Biochemist: The target is a response regulatory domain-containing protein from bacteria, and the binder is a 92-residue minibinder.
Target sequence: MAEGEKRVVVVDDSATQCAAFRKFLEERYPGRVRVETYTDPKQALQALGSDVHLLLLDWEMPEMDGKVVLEEAVMRGVNPKRIIVTSAHPADRLHEVFDTTGCLCVIEKNEPEQQAAFLQILDSIMRR
Starting binder sequence: QRKLSFEELKRELESLGAEVEEVKETEHELVVKFIVHFPPDDDGGEPRGRFVIILRLDNDEEEAEENREIVLAILQEAIEILRRRRRRYRRQ

Predicted complex (target, then binder):
Amino acid sequence: MAEGEKRVVVVDDSATQCAAFRKFLEERYPGRVRVETYTDPKQALQALGSDVHLLLLDWEMPEMDGKVVLEEAVMRGVNPKRIIVTSAHPADRLHEVFDTTGCLCVIEKNEPEQQAAFLQILDSIMRR
Amino acid sequence: QRKLSFEELKRELESLGAEVEEVKETEHELVVKFIVHFPPDDDGGEPRGRFVIILRLDNDEEEAEENREIVLAILQEAIEILRRRRRRYRRQ
């Protein structure tokens, strides 16, 4: 908790995606992260607070609007500059989320050419 | 002297056929909204892709120069991808 580990929360309704993010984050930042994954956004909201170093938030979840989750996370003390929104559809709605919430960035999922950019952003956050 | 060539990179992306939304640098924020659609291959073969960057970094933080360098590297990578694709089209 305070031993240099940084709390990273992943909220994505795909258990496969959550497992992939957990494995990736733990392998890239060994001993430096505590990864928590949630496929149910209601359970995630109960755990969110100002001690979250990075929130990876899936925008398209069937049970709860990603905008509601993001707004509630900020109200619970998550720093919006520590929130990365992922989406399969980066169209005009992502601009609205970005403009109205102050989140760090919005990244289109499933685009392999963006992986290097995503890693650079992640590494920068994890050095902070 | 400008804070690196964001405007030049935007112009280059547009000249290569990309859709470019916004690059904005203020005293306190670096905001980048780029949607770069790689053109479809007329011949097929290579998959279509997108390079979507919508991010906000804090310019008055200790790492403001690093943040700027990260964005520039990302934009330069997108340009190189488009140049490689465009050279393939011209040879046909």
């Amino acid at each position: 908790m305070a031993e240099g580990e940084k709390r990273v929360v992943v909220v994505d309704d795909s258990a496969t995606q959550c497992a992939a993010f957990r494995k990736f984050l733990e392998e890239r930042y060994p001993g430096r992260v505590r990864v928590e994954t949630y496929t149910d956004p209601k359970q995630a909201l109960q755990a969110l607070g100002s001690d979250v170093h990075l929130l990876l938030l899936d925008w398209e979840m069937p049970e709860m609007d990603g905008k509601v989750v993001l707004e509630e996370a900020v109200m619970r003390g998550v720093n919006p500059k520590r929130i990365i929104v992922t989406s399969a559809h980066p169209a005009d709605r992502l601009h609205e989320v970005f403009d109205t919430t102050g989140c760090l960035c919005v990244i289109e999922k499933n685009e392999p050419e963006q992986q290097a950019a995503f890693l650079q952003i992640l590494d920068s956050i994890m050095r902070r | 002297q400008r804070k690196l060539s964001f405007e030049e990179l935007k112009r280059e992306l547009e000249s290569l056929g990309a859709e470019v939304e916004e690059v904005k640098e203020t005293e306190h924020e670096l905001v980048v909204k780029f949607i770069v659609h790689f053109p479809p291959d007329d011949d097929g073969g290579e998959p279509r892709g997108r390079f979507v960057i919508i991010l906000r970094l804090d310019n008055d933080e200790e790492e403001a120069e690093e943040n700027r360098e990260i964005v520039l590297a990302i934009l330069q990578e997108a340009i190189e991808i488009l140049r490689r694709r465009r050279r393939r089209y011209r040879r046909q």
All structures and binding outcomes here are computed, not measured in a laboratory.

Biochemist: The first variant changes two binder residues, phenylalanine 51 to leucine and isoleucine 70 to leucine. Phe51, on strand 3, packs against target Glu113 and Gln114. Ile70, on helix 2, only grazes target Gln120, Ser124 and Arg127. Is this pair likely to make the binder stickier toward the target than the starting design?

Structural biologist: Yes, likely stickier, so the variant becomes the running best. Leu51 keeps both of its target neighbors, while Leu70 now packs firmly on target Gln120, Ile121 and Ser124. That firmer greasy contact may be the reason, but the two substitutions came together and the credit can't be divided.

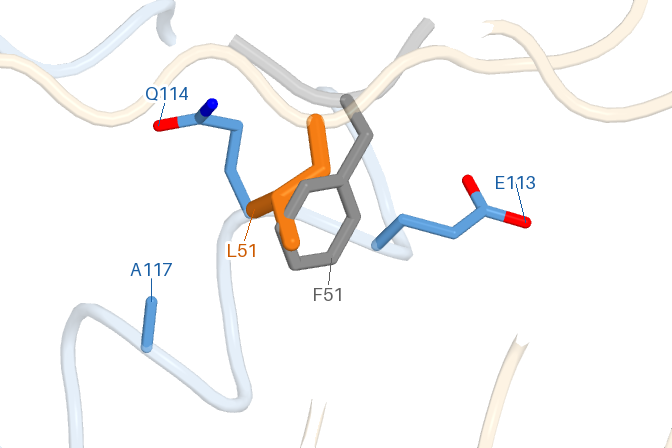
Close-up of phenylalanine 51 to leucine, with the old side chain in gray, the new one in orange and target Glu113, Gln114 and Ala117 in blue. Only one of the repeated predictions is pictured each time, with dashes for its possible hydrogen bonds; the description keeps to bonds found in a majority of the models.

Biochemist: Next is glutamate 63 to isoleucine, on binder helix 2. Glu63 forms salt bridges with target Arg82 and Arg128. How does the substitution compare with the running best?

Structural biologist: It probably underperforms the reference, so the running best stays. Ile63 has no lasting contact with the target. The likely reason is charge: isoleucine can't pair with two arginines.

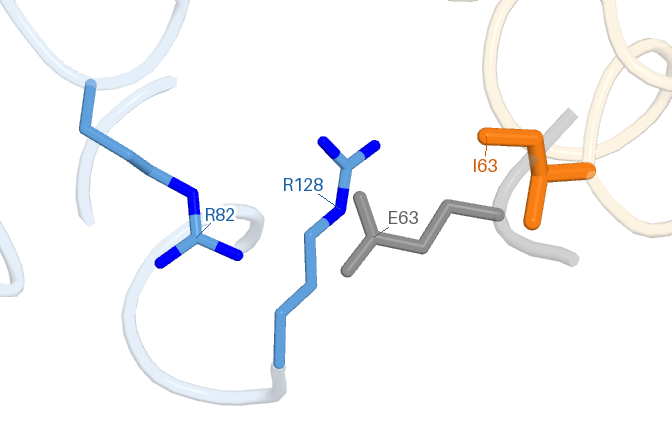
Close-up of glutamate 63 to isoleucine, with target Arg82 and Arg128.

Biochemist: Now arginine 50 to glutamate, together with leucine 70 to lysine. Arg50, on strand 3, has a salt bridge with target Glu108 and a backbone hydrogen bond to target Glu111. Leu70 is the helix 2 residue packed on Gln120, Ile121 and Ser124. Does this variant give the target a stronger partner than the running best?

Structural biologist: No, a much weaker one by prediction, and it is dropped. The model offers no trustworthy placement, so new contacts can't be read. Glutamate 50 would put negative charge near target Glu108, and lysine 70 would put a charge where a greasy side chain sat. Either could hurt, and the pair doesn't say which does.

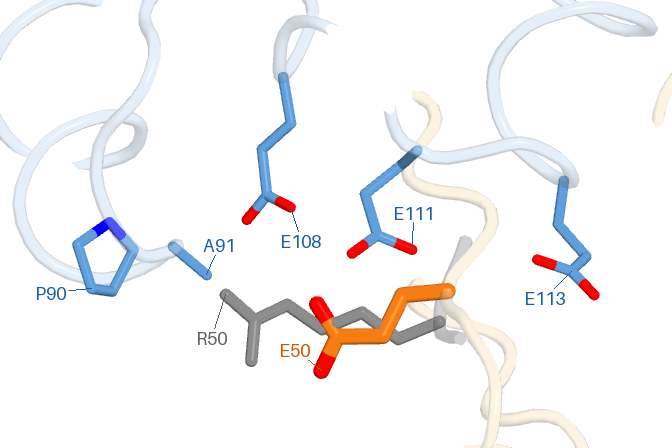
Close-up of arginine 50 to glutamate, the variant laid onto the earlier design's pose, with target Pro90, Ala91, Glu108, Glu111 and Glu113.

Biochemist: Isoleucine 54 to glutamate is a single substitution on strand 3. Ile54 packs on target Leu94, His95 and Phe98. Is glutamate likely to make the binder stickier?

Structural biologist: No, likely unchanged, and the running best is kept. Glu54 still packs on target His95 and Phe98 and adds a hydrogen bond to His95, but contact with Leu94 goes. The new polar contact may roughly pay for the lost greasy one.

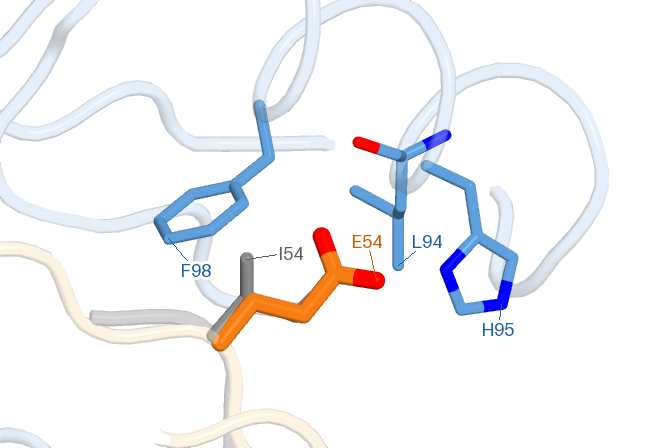
Close-up of isoleucine 54 to glutamate, with target Leu94, His95 and Phe98.

Biochemist: The next variant pairs lysine 33 to arginine with arginine 50 to histidine. Lys33, on strand 2, packs on target Phe98 and forms a salt bridge with target Asp99. Arg50 still has its salt bridge with Glu108 and its backbone hydrogen bond to Glu111. How does the pair measure up against the running best?

Structural biologist: It probably matches the reference, so nothing is carried forward. Arg33 keeps the Asp99 salt bridge and the Phe98 contact, and also reaches target His95. His50 swaps the salt bridge with Glu108 for a hydrogen bond. Both replacements can still serve an acidic partner, which may be why little changes.

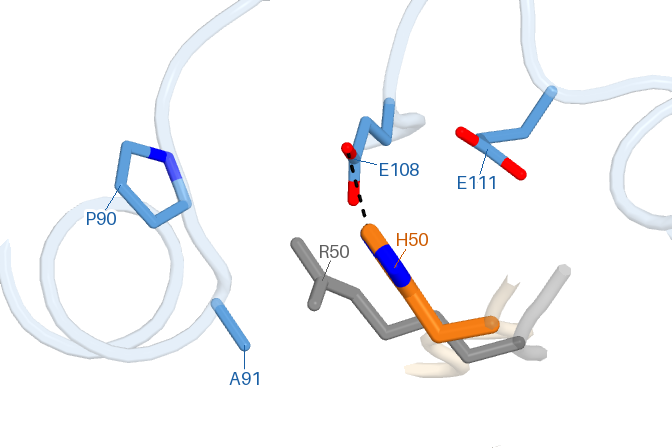
Close-up of arginine 50 to histidine, with target Pro90, Ala91, Glu108 and Glu111.

Biochemist: Lysine 33 to tyrosine comes with glutamate 66 to aspartate. Lys33 has the contacts just described, and Glu66, on helix 2, packs on target Arg128 and forms a salt bridge with it. Would this be a stronger partner for the target than the running best?

Structural biologist: No, a weaker one is predicted, and the running best stands. Tyr33 merely brushes target Asp92 and His95, and Asp66 has only a light touch on Arg128. Two salt bridges disappear: tyrosine lacks lysine's charge, and aspartate is a shorter acid than glutamate. Their separate costs are unknown.

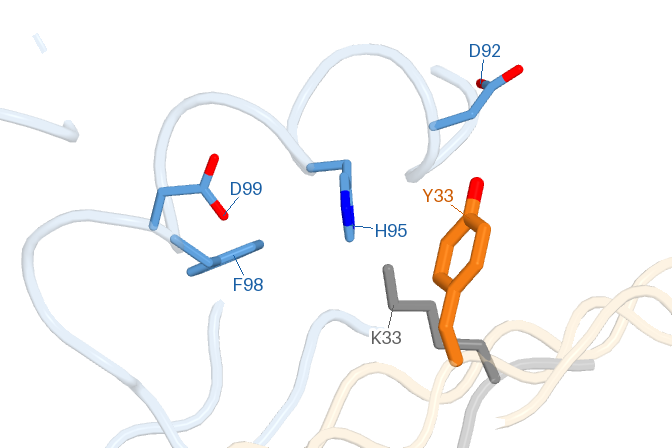
Close-up of lysine 33 to tyrosine, with target Asp92, His95, Phe98 and Asp99.

Biochemist: Valine 52 to threonine is joined by glutamate 77 to isoleucine. Val52, on strand 3, packs on target Ala91 and makes a backbone hydrogen bond to target Gln114. Glu77, on helix 2, has only glancing contact with target Ala116 and Gln120. Is the pair likely to be stickier?

Structural biologist: No, likely unchanged, so it isn't adopted. Thr52 makes the same contacts as valine, which fits their similar size. Ile77 packs properly on target Ala116 and Gln120, but Ile74 loses its own contact with Gln120, which may offset the gain.

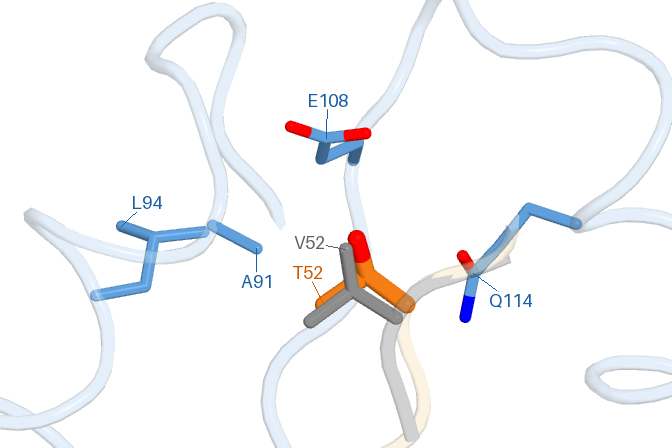
Close-up of valine 52 to threonine, with target Ala91, Leu94, Glu108 and Gln114.

Biochemist: Now arginine 56 to alanine, with glutamate 77 to valine. Arg56, on strand 3, packs on target Lys81, Phe98 and Gly102. Its side chain hydrogen-bonds to the backbone of Phe98, and its backbone pairs with that of target Leu104. Glu77 is still the glancing helix 2 residue. How does this compare with the running best?

Structural biologist: It probably outperforms the reference and becomes the running best. Ala56 keeps the Phe98 contact and the backbone pairing with Leu104, but loses the rest. Val77 now packs on target Ala116 and Gln120. Valine's greasy contact may help, though this pair alone can't show whether either substitution earns the gain.

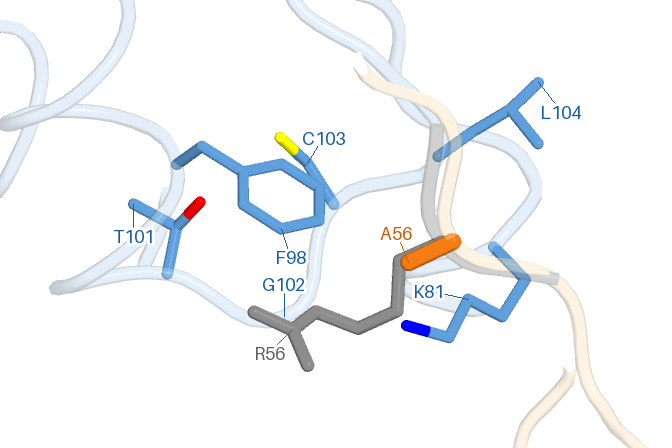
Close-up of arginine 56 to alanine, with target Lys81, Phe98, Thr101, Gly102, Cys103 and Leu104.

Biochemist: Glutamate 22 to isoleucine is on strand 1, where Glu22 has no lasting contact with the target. Could it still give the target a stronger partner than the running best?

Structural biologist: Yes, a stronger partner is predicted, and isoleucine 22 is carried forward. Yet Ile22 doesn't touch the target either. Elsewhere some contacts appear, such as binder Ile74 on target Ala117, and others vanish, such as binder Leu55 on target Cys105. The contacts don't explain the gain.

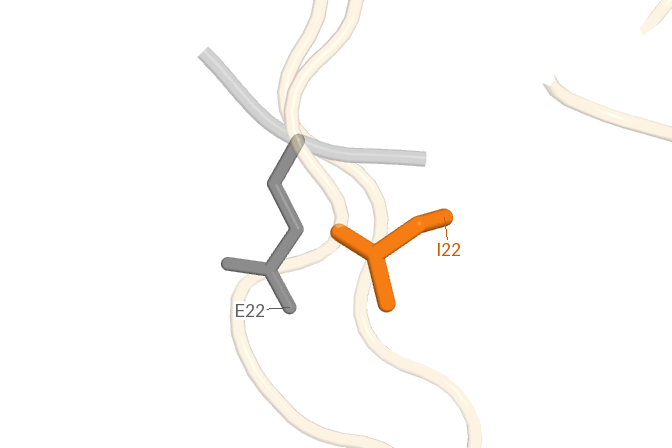
Close-up of glutamate 22 to isoleucine, with no target residue close enough to be drawn.

Biochemist: Glutamate 29 to alanine is combined with glutamate 66 to arginine. Glu29, on strand 2, forms a salt bridge with target Lys81. Glu66 has a salt bridge with target Arg127, a hydrogen bond to Ser124 and packing against Arg128. Is this variant likely to be stickier?

Structural biologist: No, likely less sticky, and the running best remains. The binder is modelled in a different pose, where neither new residue holds on to the target. Arginine 66 would place positive charge near target arginines, and alanine 29 can't pair with Lys81. Either loss could matter.

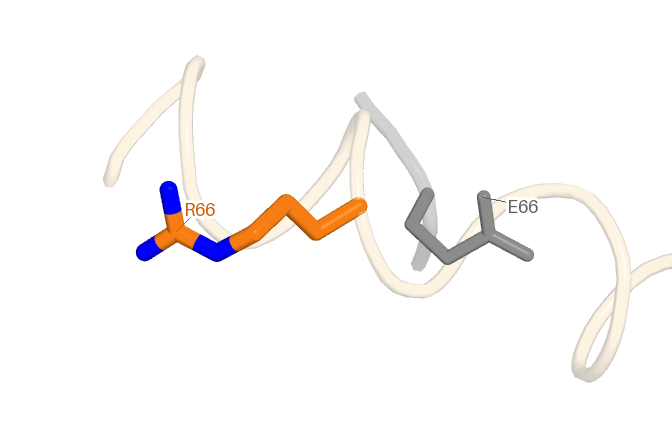
Close-up of glutamate 66 to arginine, the old binder laid onto the new pose, with no target residue close enough to be drawn.

Biochemist: Valine 31 to tryptophan is a single substitution on strand 2. In the running best, Val31 has no steady target contact. How does tryptophan affect the binder?

Structural biologist: It probably underperforms the reference by a wide margin, so valine stays. Trp31 does pack on target Gly102, but the pose shifts. Binder Glu29 loses its salt bridge with target Lys81, and Val52 its backbone hydrogen bond to Gln114. Tryptophan's bulk probably costs more than its one contact returns.

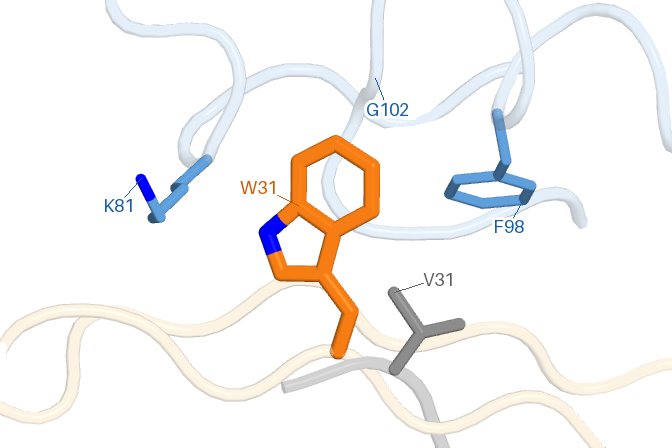
Close-up of valine 31 to tryptophan, with target Lys81, Phe98 and Gly102.

Biochemist: Alanine 56 goes back to arginine, alongside alanine 73 to tryptophan. Ala56 packs on target Phe98 and keeps its backbone pairing with Leu104. Ala73, on helix 2, packs on target Gln120. Does the pair make a stronger partner than the running best?

Structural biologist: No, a far weaker one by prediction, and neither substitution is kept. There is no reliable pose from which to read contacts. Tryptophan is much larger than alanine and may not fit on the helix, but this variant can't separate it from arginine 56.

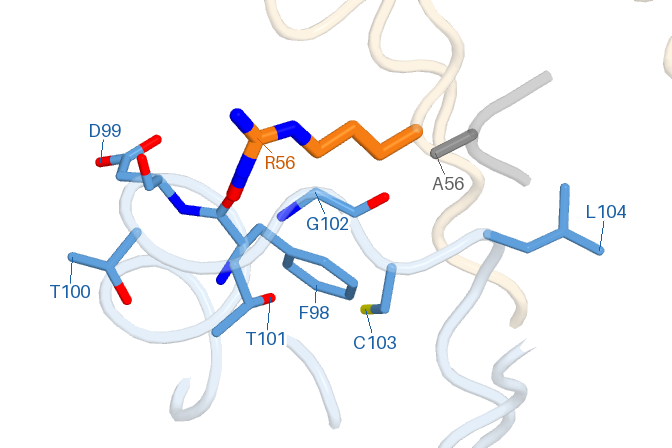
Close-up of alanine 56 to arginine, with target Phe98, Asp99, Thr100, Thr101, Gly102, Cys103 and Leu104.

Biochemist: Glutamate 29 to histidine comes with leucine 57 to glutamine. Glu29 holds target Lys81 through its salt bridge, and Leu57, on strand 3, lightly touches target Lys81 and Leu104. Is this likely to be stickier?

Structural biologist: No, likely much less sticky, so the running best is unchanged. Neither new residue keeps a lasting target contact. Binder Asp58 picks up a salt bridge with Lys81, but Leu51, Ile53 and Leu55 lose packing. Losing the negative charge at 29 and the greasy side chain at 57 may both contribute.

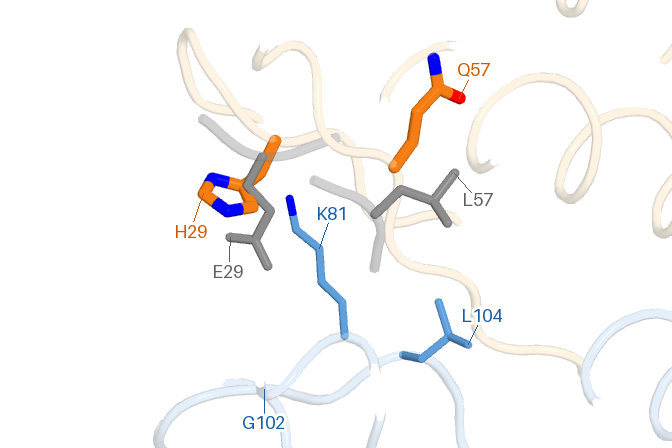
Close-up of glutamate 29 to histidine and leucine 57 to glutamine, with target Lys81, Gly102 and Leu104.

Biochemist: Leucine 55 to tyrosine stands alone. Leu55, on strand 3, packs on target Ile121. How does tyrosine compare with the running best?

Structural biologist: It probably falls far short of the reference, and leucine is retained. Tyr55 only skims target Leu104, and the pose shifts. Contact with Ile121 is lost, as is the salt bridge between binder Glu29 and target Lys81. A larger, more polar side chain seems a poor match for a spot beside isoleucine.

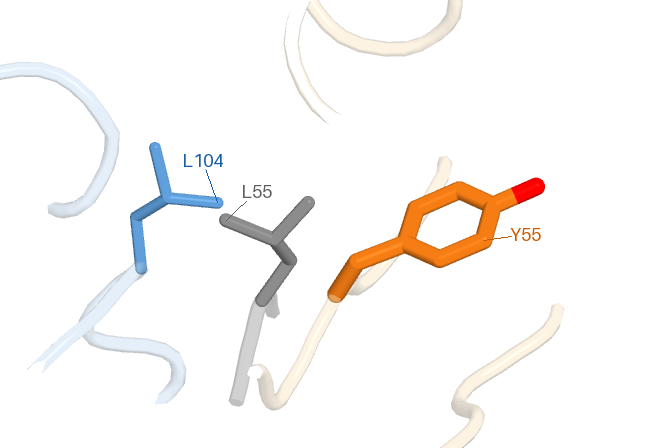
Close-up of leucine 55 to tyrosine, the old binder laid onto the new pose, with target Leu104.

Biochemist: Alanine 56 to arginine returns, this time without tryptophan 73. Ala56 still packs on Phe98 and pairs with Leu104 through its backbone. Is arginine by itself a stronger partner for the target?

Structural biologist: Yes, a stronger partner is predicted, and arginine 56 joins the running best. It packs on target Gly102 and Cys103 and keeps the backbone pairing, perhaps because its longer side chain reaches further. This also points to tryptophan 73 as the likely problem in the earlier pair, and suggests that alanine 56 wasn't the source of the gain it shared with valine 77.

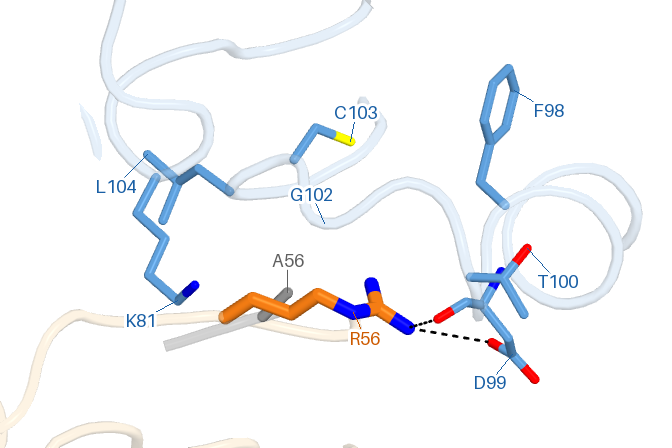
Close-up of alanine 56 to arginine, with target Lys81, Phe98, Asp99, Thr100, Gly102, Cys103 and Leu104.

Biochemist: Glutamate 29 to serine is paired with phenylalanine 38 to glutamine. Glu29 again holds Lys81, while Phe38, in a loop, has no steady target contact. Is the variant likely to be stickier?

Structural biologist: No, likely much less sticky, so it is set aside. Neither new side chain holds the target. Serine has no charge to offer Lys81, the likeliest visible cause, though glutamine 38 can't be cleared.

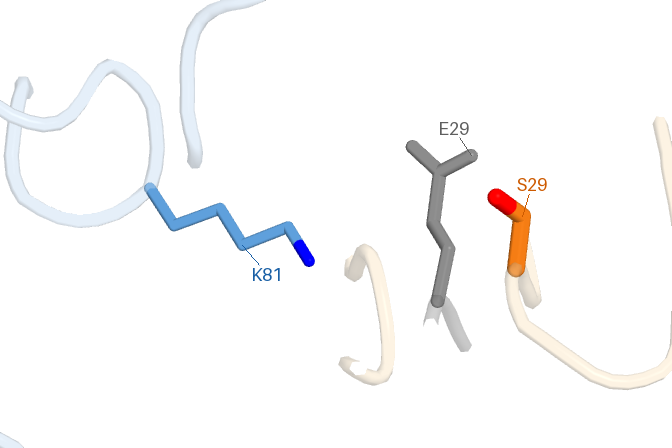
Close-up of glutamate 29 to serine, with target Lys81.

Biochemist: Isoleucine 54 to alanine revisits strand 3. In the running best, Ile54 packs on target His95. What does alanine do?

Structural biologist: It probably underperforms the reference badly, and isoleucine stays. Ala54 sits against target Leu94 and Phe98 but loses His95, which glutamate kept in the earlier variant. Alanine may simply be too small here. Binder Glu66 also loses packing on Ser124 and Arg127.

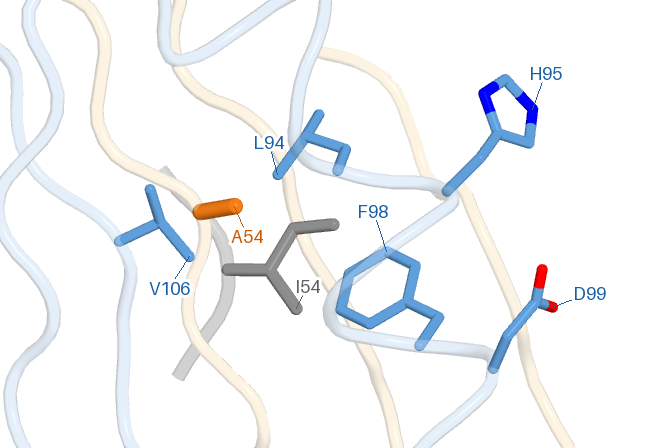
Close-up of isoleucine 54 to alanine, with target Leu94, His95, Phe98, Asp99 and Val106.

Biochemist: Arginine 56 to lysine is joined by leucine 57 to tyrosine. Arg56 packs on Gly102 and Cys103 and pairs with Leu104 through its backbone. Leu57 packs on Leu104. Would the target gain a stronger partner?

Structural biologist: No, a far weaker one is predicted, and the running best holds. The pose is different: Lys56 packs on target Phe98 instead, and Tyr57 finds no lasting contact. Lysine keeps the positive charge, so charge alone doesn't seem to be enough at 56, but tyrosine 57 may share the blame.

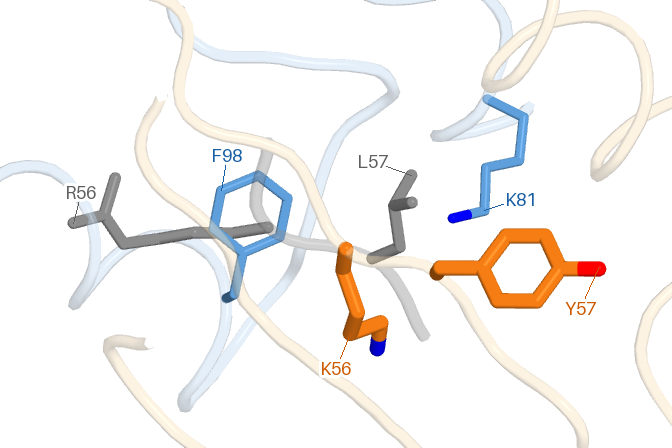
Close-up of arginine 56 to lysine and leucine 57 to tyrosine, the old binder laid onto the new pose, with target Lys81 and Phe98.

Biochemist: Arginine 56 to lysine appears again, now with leucine 70 to phenylalanine. Arg56 has the contacts just given, and Leu70 packs on target Gln120, Ile121 and Ser124. Is this pair likely to be stickier?

Structural biologist: No, likely much less sticky, and it isn't adopted. The pose shifts, Lys56 again moves to Phe98, and Phe70 lands on target Ile125 and Arg128. Binder Glu29 loses Lys81 and Leu55 loses Ile121. Phenylalanine's larger ring may not suit leucine's place, but lysine 56 is an equally open suspect.

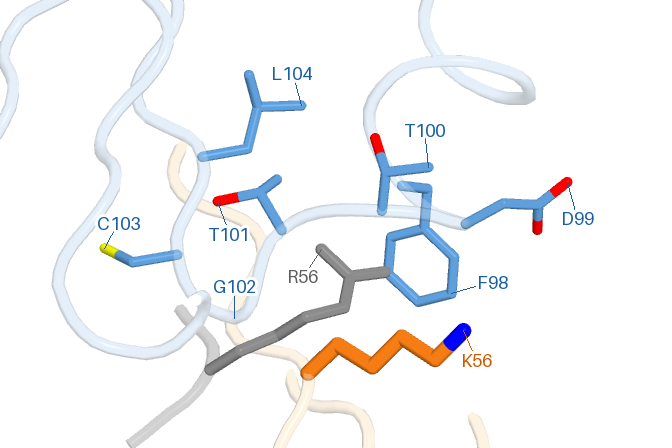
Close-up of arginine 56 to lysine, with target Phe98, Asp99, Thr100, Thr101, Gly102, Cys103 and Leu104.

Biochemist: Which design is the overall best, then?

Structural biologist: It is the variant that restored arginine 56. Compared with the start, it carries isoleucine 22, leucine 51, leucine 70 and valine 77, and it is predicted to bind far better.
Final binder sequence: QRKLSFEELKRELESLGAEVEIVKETEHELVVKFIVHFPPDDDGGEPRGRLVIILRLDNDEEEAEENRELVLAILQVAIEILRRRRRRYRRQ

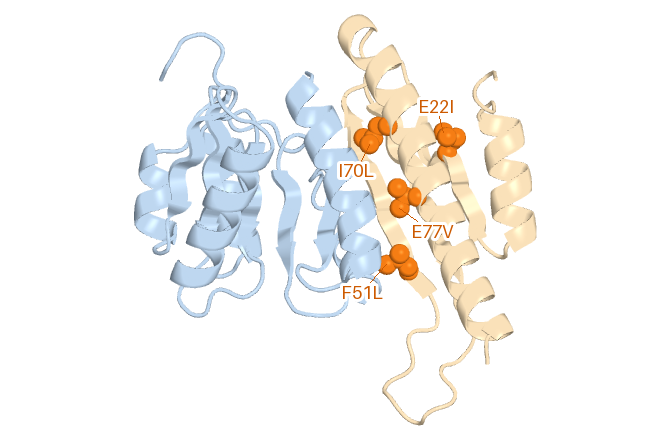
The whole final complex, with the target in pale blue, the binder in pale orange and the side chains that differ from the start as orange spheres.

Biochemist: What does this target want from a binder?

Structural biologist: The predictions favor two binder surfaces working together, strand 3 and helix 2, with strand 2 helping at its edge. On strand 3, they favor leucine at 51, 55 and 57, and a side chain at 54 that reaches His95: isoleucine or glutamate, not alanine. Arginine suits 56, beside Gly102 and Cys103. Lysine fared badly there, though always with a second substitution.

On helix 2, they favor glutamate at 63 and probably at 66, facing target arginines, leucine at 70, and small side chains at 73 and 77: alanine and valine. On strand 2, they favor glutamate at 29 to hold Lys81, and a positive residue at 33 for Asp99. Every variant that changed Glu29 did worse, but always with a partner substitution.

What to avoid is mostly bulk and misplaced charge. Tryptophan at 31 and tyrosine at 55 are each predicted to be very costly alone, and larger aromatics at 57, 70 and 73 did no better in company. Positive charge facing the arginines near 66, or negative charge at 50 near Glu108, also looks unwise, though neither was tested alone. Isoleucine 22 is a reminder that a predicted gain can come without any visible contact.